Substitutions in a nanobody against an SH2 domain-containing protein

The target is an SH2 domain-containing protein from Percomorphaceae, possibly a single domain of it: MGTFLPGSMDREGVLVQSIYFGRIGSEETERLLERFGHDGSFLLRDSETVQGAFCLCVRKTPFVHTYRLVHSADGWCLQDLRVRPQRFRTLETLIETYRRSTASDVGIVPFTDPLDKTQLQNNLEFVYMEVSSSSSNGSVC

The starting binder is a nanobody, numbered sequentially rather than by an antibody scheme: QVQLQESGGGLVQAGGSLRLSCAASGSIADADMVTWYRQAPGKQREWVATMFLGGFILYASSVEGRFTLSRDNAKNTVYLQMNSLKPEDTAVYYCNLNRNFRDYWGQGTQVTVSS

Predicted complex (target, then binder):
Amino acid sequence: MGTFLPGSMDREGVLVQSIYFGRIGSEETERLLERFGHDGSFLLRDSETVQGAFCLCVRKTPFVHTYRLVHSADGWCLQDLRVRPQRFRTLETLIETYRRSTASDVGIVPFTDPLDKTQLQNNLEFVYMEVSSSSSNGSVC
Amino acid sequence: QVQLQESGGGLVQAGGSLRLSCAASGSIADADMVTWYRQAPGKQREWVATMFLGGFILYASSVEGRFTLSRDNAKNTVYLQMNSLKPEDTAVYYCNLNRNFRDYWGQGTQVTVSS
């Protein structure tokens, strides 16, 4: 097993690729999860404060809960004082393990629905619906 | 490895327009993200806009409605059309391409908007 070799150990699966939004900030994360998500929707972005770390961001209204994922010699870990430490070889395994768990089992907000960046649309439908709602006919969208 | 080169910057009066280009040395068709950042003197680098794999585009609120991100896969080039420019848009603009969790950066192009 070659640990951390380029192209073999740094390659994550399709799930991680689909939910990774790069260096967007917390405001953009909240906008994305509010517009396109629902409670349980989640995405991955760069940590703004820890080089090489990522933030797993989970919607549970009225908040977006953010968990830092850090890498060490022993693998990836979710960095939270309330969560029992556990190490994973890949981000995908970490995410899938906690995704199958309930909040009562591990102390994190449940996340179920990956926000897949390849399935998002440029708001033609939302713009149309928002204009219709703003005509003030009393209907709720 | 992909190399990026920005161009199209310059001096323009407020209210004017510029189109920045980011030419890639290889294919951009399957990039996970293509991003423009900008950095004004003495300030931290600011995210401007990202095009995600699949074509979804997200803009910073400060530029939405004025800037348009697009690409031409045949030319391996990304464009940032900047309209209704303001002095606050003065910065060095950087192109970034992310593929498989790796970032590739251009050298930047200066945009100066005079009042």

All structures and effects on binding are computer predictions, not measurements.

The first variant changes binder arginine 102 to glutamate, in CDR3, and is predicted to diminish binding. Neither side chain keeps a contact with the target, so the cause is unclear, although the binder shifts and its Phe101 leaves target Glu12. The starting design remains the running best.

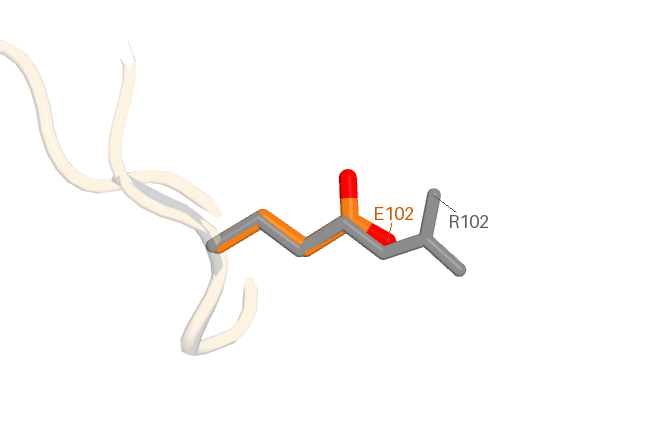
Arginine 102 (gray) to glutamate (orange), with the old binder overlaid on the new pose and no target residue (otherwise blue) near enough to draw. In every panel, a dashed line is a polar contact in that particular model; the text follows the consensus of the predictions, so the two can differ.

Changing binder aspartate 30 to serine, isoleucine 57 to methionine and arginine 102 to lysine is predicted to boost binding. Position 30, in CDR1, stays out of contact. In CDR2, Met57 keeps the backbone hydrogen bond to target Asn122 and adds packing against it, while binder Gly55 loses its bond to that residue. Lys102 grazes target Asp10. No substitution can be credited alone, and all three enter the running best.

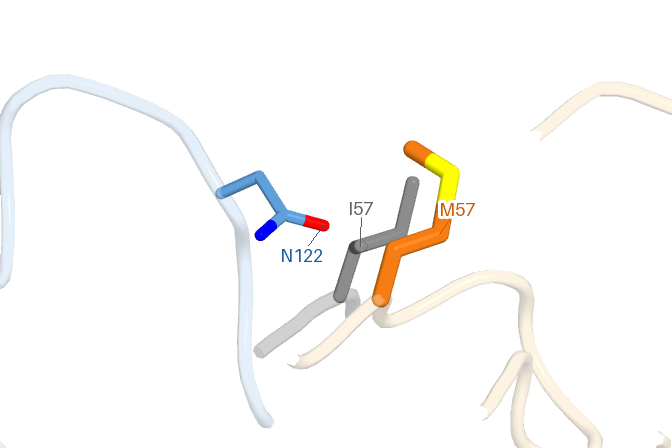
Isoleucine 57 to methionine, beside target Asn122.

The next variant changes binder leucine 53 to phenylalanine, tyrosine 59 to lysine and aspartate 103 to methionine, and the calculation strongly disfavors it. The binder docks differently: position 53 moves from the fringe of target Lys117 and Thr118 to Glu27 and Arg31, and position 59 leaves target Glu28 and Arg31. Met103 lies against target Val127 and Val131. Which substitution drives the move is unresolved.

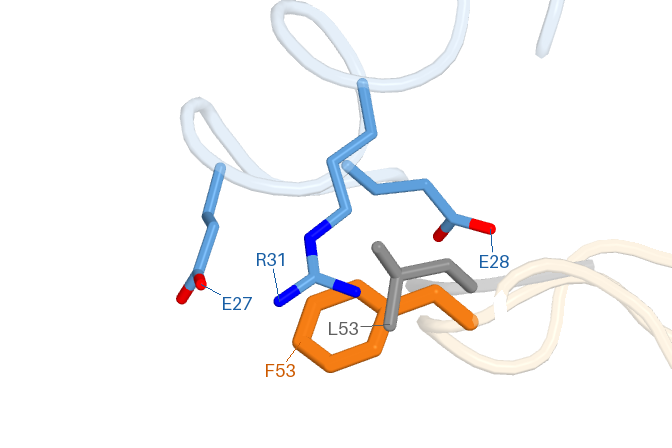
Leucine 53 to phenylalanine near target Glu27, Glu28 and Arg31, with the old binder overlaid on the new pose.

Binder phenylalanine 101 to methionine, in CDR3, is predicted to diminish binding sharply. The ring rests on target Met9, Asp10, Glu12, Val16, Gln17 and Tyr20, whereas methionine, in a shifted pose, only brushes target Arg35. A flexible, unbranched chain may anchor poorly on this patch.

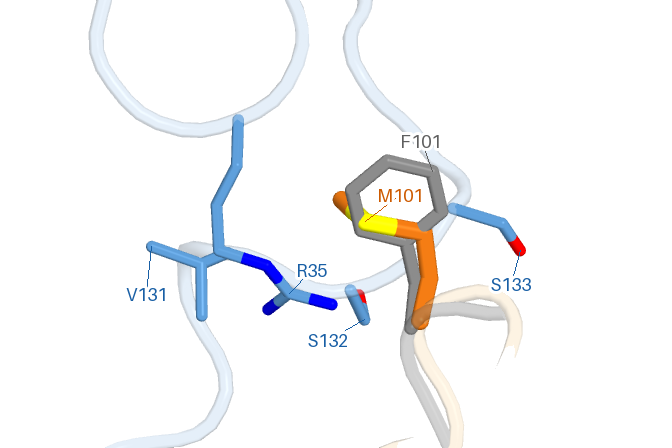
Phenylalanine 101 to methionine near target Arg35 and Val131, with the old binder overlaid on the new pose.

In CDR1, binder methionine 33 to tyrosine is heavily disfavored by the calculation. Methionine fits against target Tyr20, Phe21 and Gly22, but with tyrosine the binder cannot be placed reliably. The rigid ring may be too bulky for this spot.

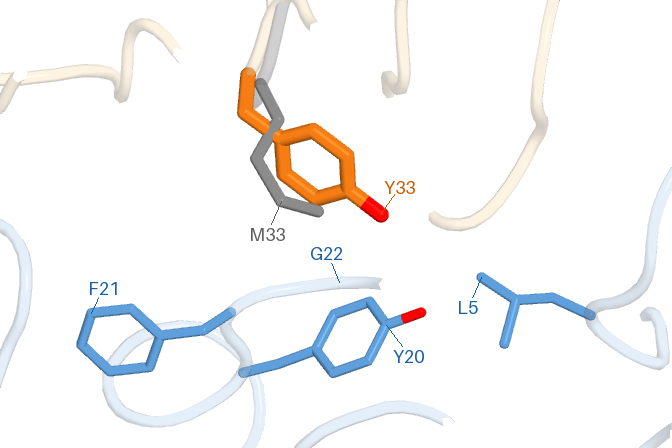
Methionine 33 to tyrosine, overlaid on the earlier pose, with target Tyr20, Phe21 and Gly22.

Binder methionine 33 to leucine is predicted to diminish binding. Leucine keeps target Tyr20 and Phe21 but trades Gly22 for Lys117 as the binder shifts. New backbone hydrogen bonds elsewhere do not compensate, suggesting that shape matters here as well as hydrophobicity. Met33 stays.

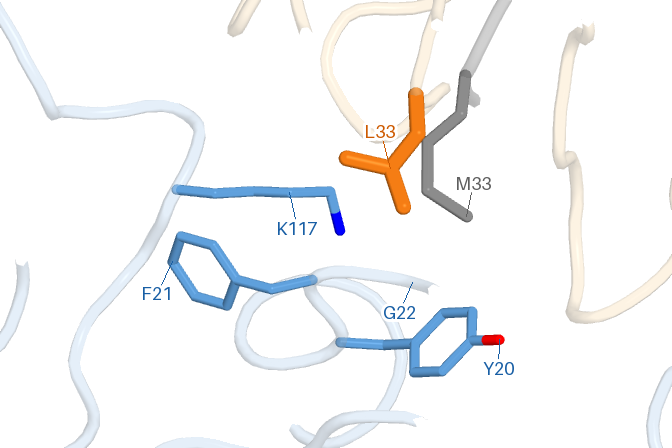
Methionine 33 to leucine, with target Tyr20, Phe21, Gly22 and Lys117.

Binder phenylalanine 52 to tyrosine, in CDR2, is favored by the calculation. The ring still lies against target Phe21 and Lys117, and the added hydroxyl forms a hydrogen bond to the Phe21 backbone. Gaining a polar contact without giving up packing probably explains the result. Tyr52 joins the running best.

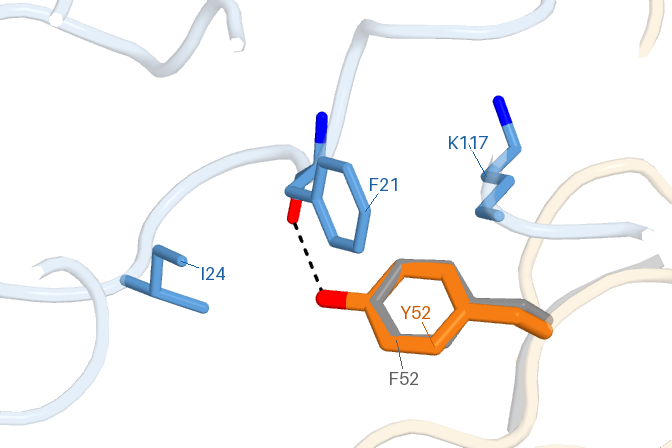
Phenylalanine 52 to tyrosine, with target Phe21, Ile24 and Lys117.

Together, binder methionine 33 to proline, phenylalanine 56 to tyrosine and methionine 57 to threonine are predicted to diminish binding greatly. Pro33 loses the packing on target Tyr20 through Gly22, and Thr57 loses the backbone hydrogen bond to target Asn122, while Tyr56 keeps most of the old contacts. The shifted binder gains salt bridges to target Lys117 and Arg23, which apparently do not offset the combined losses.

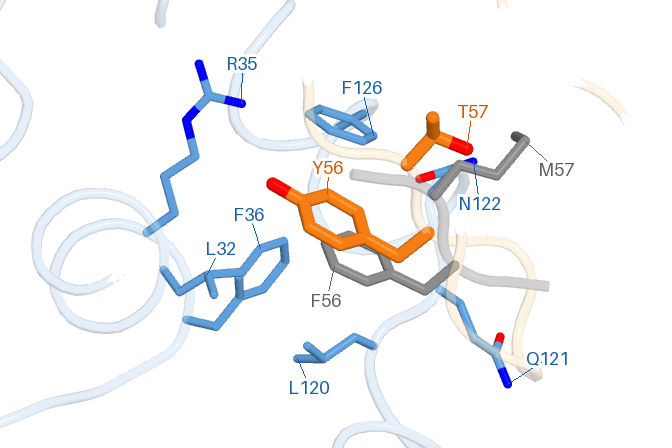
Phenylalanine 56 to tyrosine and methionine 57 to threonine, with target Leu32, Phe36, Leu120 and Asn122.

Binder asparagine 100 to serine, in CDR3, leaves predicted binding about the same. A hydrogen bond to target Gln17 disappears, and another appears between binder Ser61 and target Glu27. The lost bond may be dispensable or simply compensated. The running best keeps Asn100.

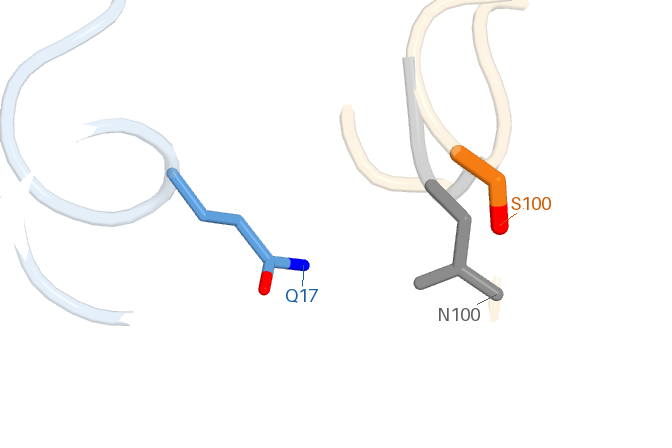
Asparagine 100 to serine, beside target Gln17.

With binder glycine 55 changed to aspartate, in CDR2, binding is predicted to diminish. Glycine only skims target Asn122, and aspartate only skims it and Gln121, so contacts do not explain the loss. The loop may benefit from glycine's backbone freedom.

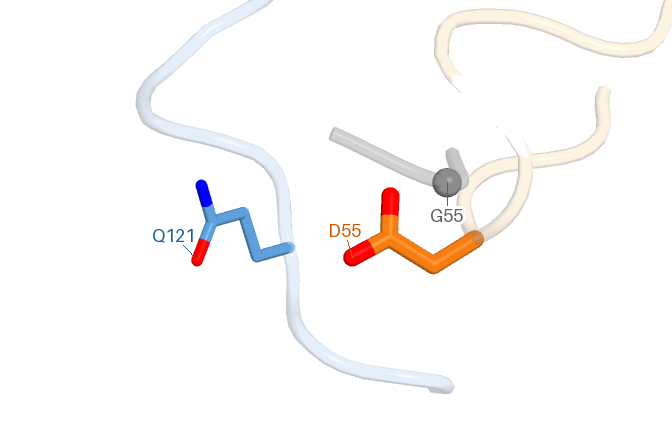
Glycine 55 to aspartate, beside target Gln121.

Binder tyrosine 52 to proline is strongly disfavored by the calculation, and no dependable binding mode emerges. Proline can supply neither the aromatic packing on target Phe21 and Lys117 nor the hydroxyl's hydrogen bond, and it may also distort CDR2.

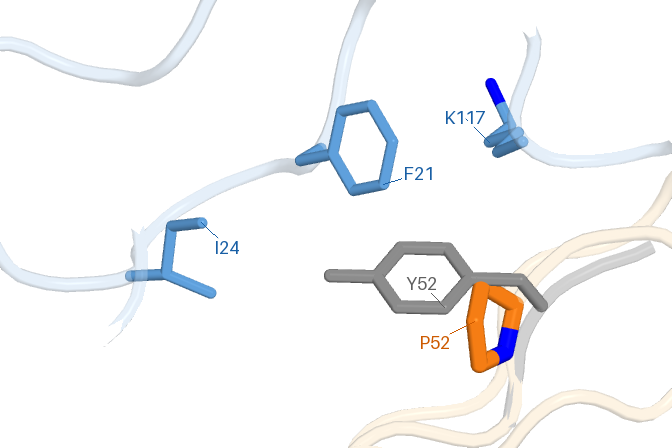
Tyrosine 52 to proline, overlaid on the earlier pose, with target Phe21, Ile24 and Lys117.

Changing binder phenylalanine 101 to leucine makes little difference to predicted binding. In a shifted pose, leucine holds target Met9 and Tyr20 and adds Asp10, while giving up Glu12, Val16 and Gln17. Set beside the methionine result, this suggests that a compact, branched side chain can stand in for the ring. Phe101 is retained.

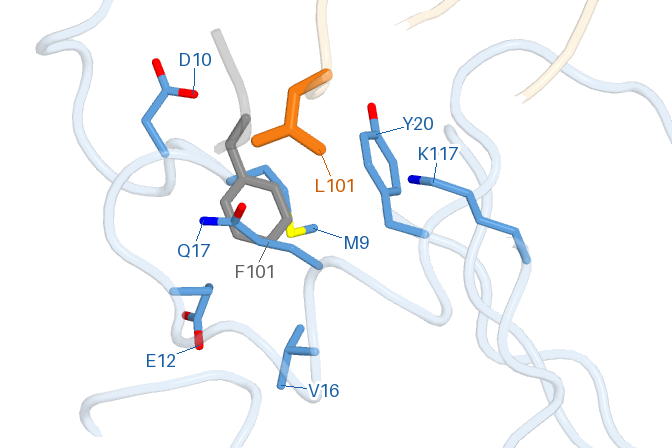
Phenylalanine 101 to leucine, with target Met9, Asp10, Gln17 and Tyr20.

A variant changing binder methionine 33 to arginine, tyrosine 52 to phenylalanine and methionine 57 to isoleucine is predicted to diminish binding markedly. Arg33 bonds to the backbone of target Phe21 but loses methionine's packing, Phe52 lacks the hydroxyl's bond, and Ile57 lets go of target Asn122. Since Phe52 and Ile57 both engage the target in the starting design, arginine is the likeliest cause, though it is not tested alone.

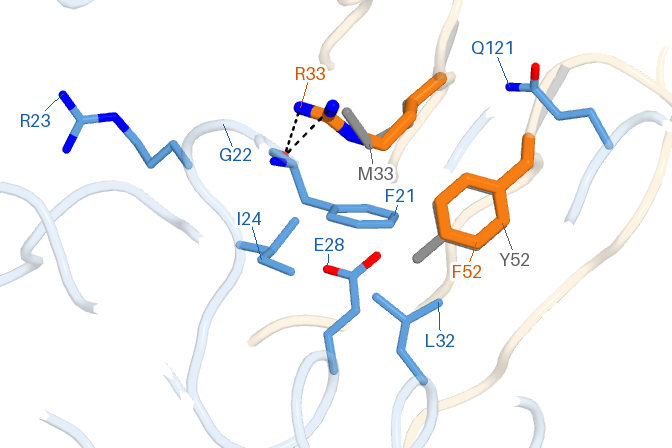
Methionine 33 to arginine and tyrosine 52 to phenylalanine near target Phe21, Gly22 and Leu32, with the old binder overlaid on the new pose.

For binder tyrosine 52 to arginine, binding is predicted to diminish steeply. The binder's placement becomes uncertain, so the new contacts cannot be read. A flexible, positive side chain is plausibly a poor replacement for a ring lying against target Phe21 and the likewise positive Lys117.

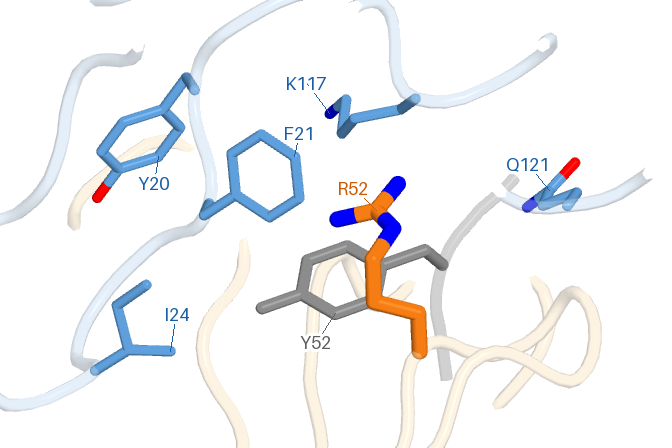
Tyrosine 52 to arginine, with target Phe21, Ile24 and Lys117.

Binder phenylalanine 56 to valine, in CDR2, is predicted to boost binding. Phenylalanine spans target Leu32, Phe36, Leu120, Gln121 and Asn122, while valine touches only Phe36 and Leu120. The binder shifts, bringing its Asp32 onto target Lys117 and its Trp47 onto target Glu27, as its Met33 leaves target Tyr20 and Gly22. The smaller side chain may let the surrounding interface settle better. Val56 enters the running best.

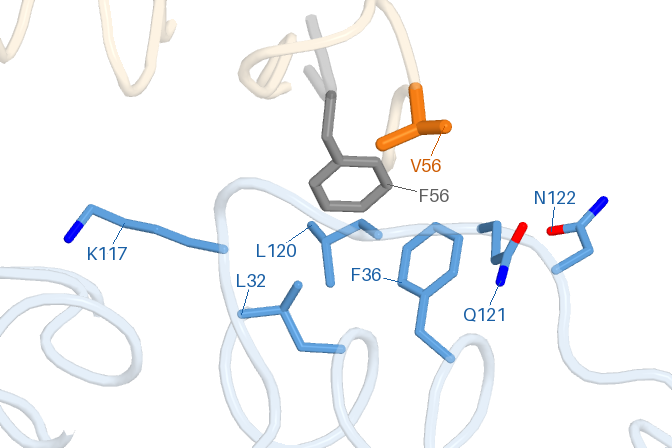
Phenylalanine 56 to valine, with target Leu32, Phe36 and Leu120.

Binder threonine 50 to glutamate, also in CDR2, is heavily disfavored by the calculation. Threonine forms a hydrogen bond to target Glu28, whereas the variant yields no trustworthy pose. Replacing a small donor with a longer, negative side chain probably turns attraction into repulsion.

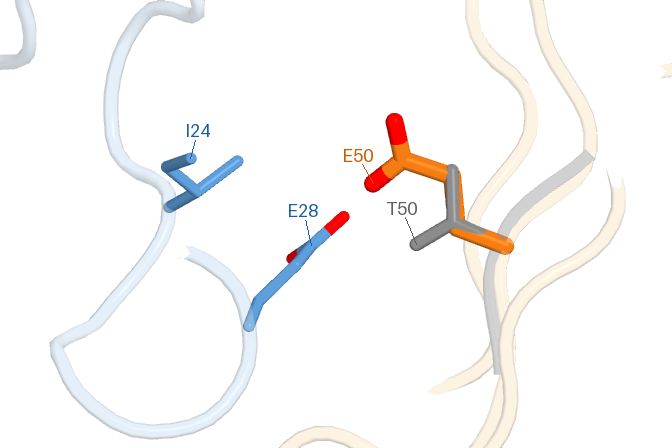
Threonine 50 to glutamate, overlaid on the earlier pose, with target Ile24 and Glu28.

Combining binder threonine 50 to asparagine, tyrosine 52 to valine and tyrosine 59 to histidine is predicted to diminish binding greatly. In the running best, Thr50 and Tyr52 both now bond to target Glu28, Tyr52 rests on target Phe21, Leu32 and Leu120, and the Tyr59 backbone bonds to target Arg31. The variant cannot be docked with confidence, perhaps because this cluster is disrupted, and the individual effects cannot be separated.

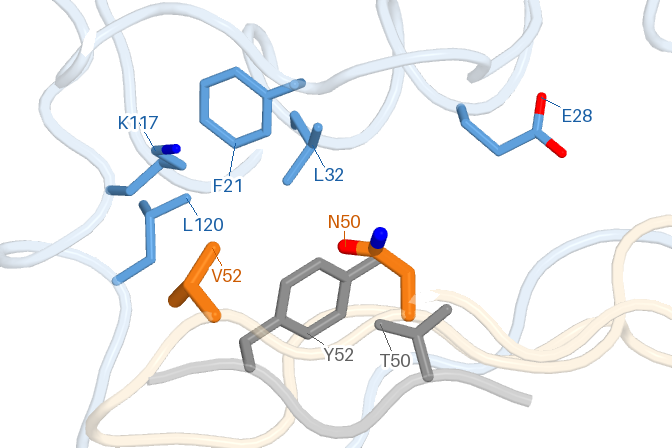
Tyrosine 52 to valine and threonine 50 to asparagine, with target Phe21, Glu28, Leu32 and Leu120.

Binder tyrosine 59 to phenylalanine is roughly neutral in the calculation. The backbone hydrogen bond to target Arg31 fades to a glancing contact, suggesting that neither this bond nor the hydroxyl is essential. Tyr59 is kept.

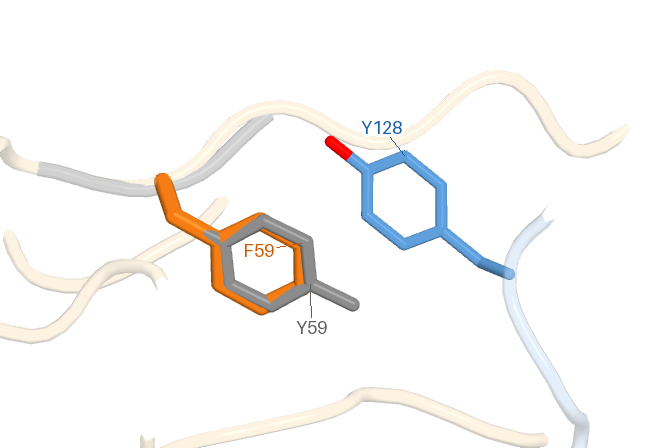
Tyrosine 59 to phenylalanine near target Tyr128, with the old binder overlaid on the new pose.

The overall best design carries aspartate 30 to serine, phenylalanine 52 to tyrosine, phenylalanine 56 to valine, isoleucine 57 to methionine and arginine 102 to lysine. The calculation strongly favors it over the start and models its interface with confidence.

Its sequence is: QVQLQESGGGLVQAGGSLRLSCAASGSIASADMVTWYRQAPGKQREWVATMYLGGVMLYASSVEGRFTLSRDNAKNTVYLQMNSLKPEDTAVYYCNLNRNFKDYWGQGTQVTVSS

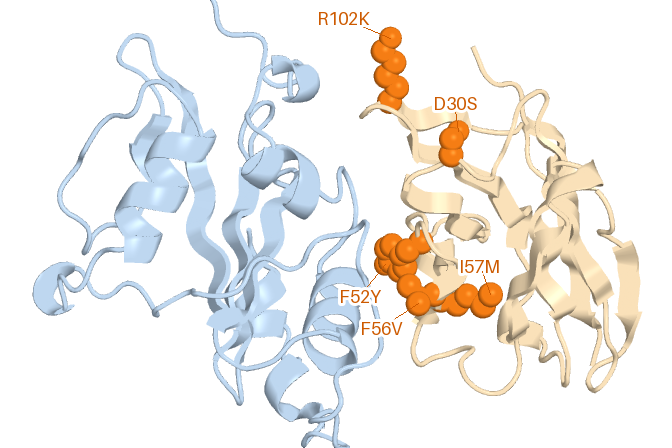
The final complex, with the target pale blue, the binder pale orange and the side chains that differ from the start as orange spheres.

Against this target, the predictions favor hydrophobic packing supported by well-placed hydrogen bonds, much of it from CDR2. They prefer tyrosine at binder position 52, covering target Phe21, Leu32 and Leu120 and bonding to Glu28, and the small donor threonine at 50, sharing that acidic partner. Valine is favored over phenylalanine at 56, against target Phe36 and Leu120. Methionine is the best residue tried at 33, on target Phe21, and either phenylalanine or leucine suits 101, on target Met9 and Tyr20.

Other modelled contacts are not tested individually. Binder Trp47 and Leu58 lie along the helical stretch from target Glu27 to Phe36, and binder Glu64 and Asp103 form salt bridges with target Arg31 and Arg23, respectively.

The predictions argue against giving the binder glutamate at 50, proline or arginine at 52, tyrosine or leucine at 33, aspartate at 55, methionine at 101 or glutamate at 102. They appear to reward the fit of the whole interface more than side-chain size or any one added contact.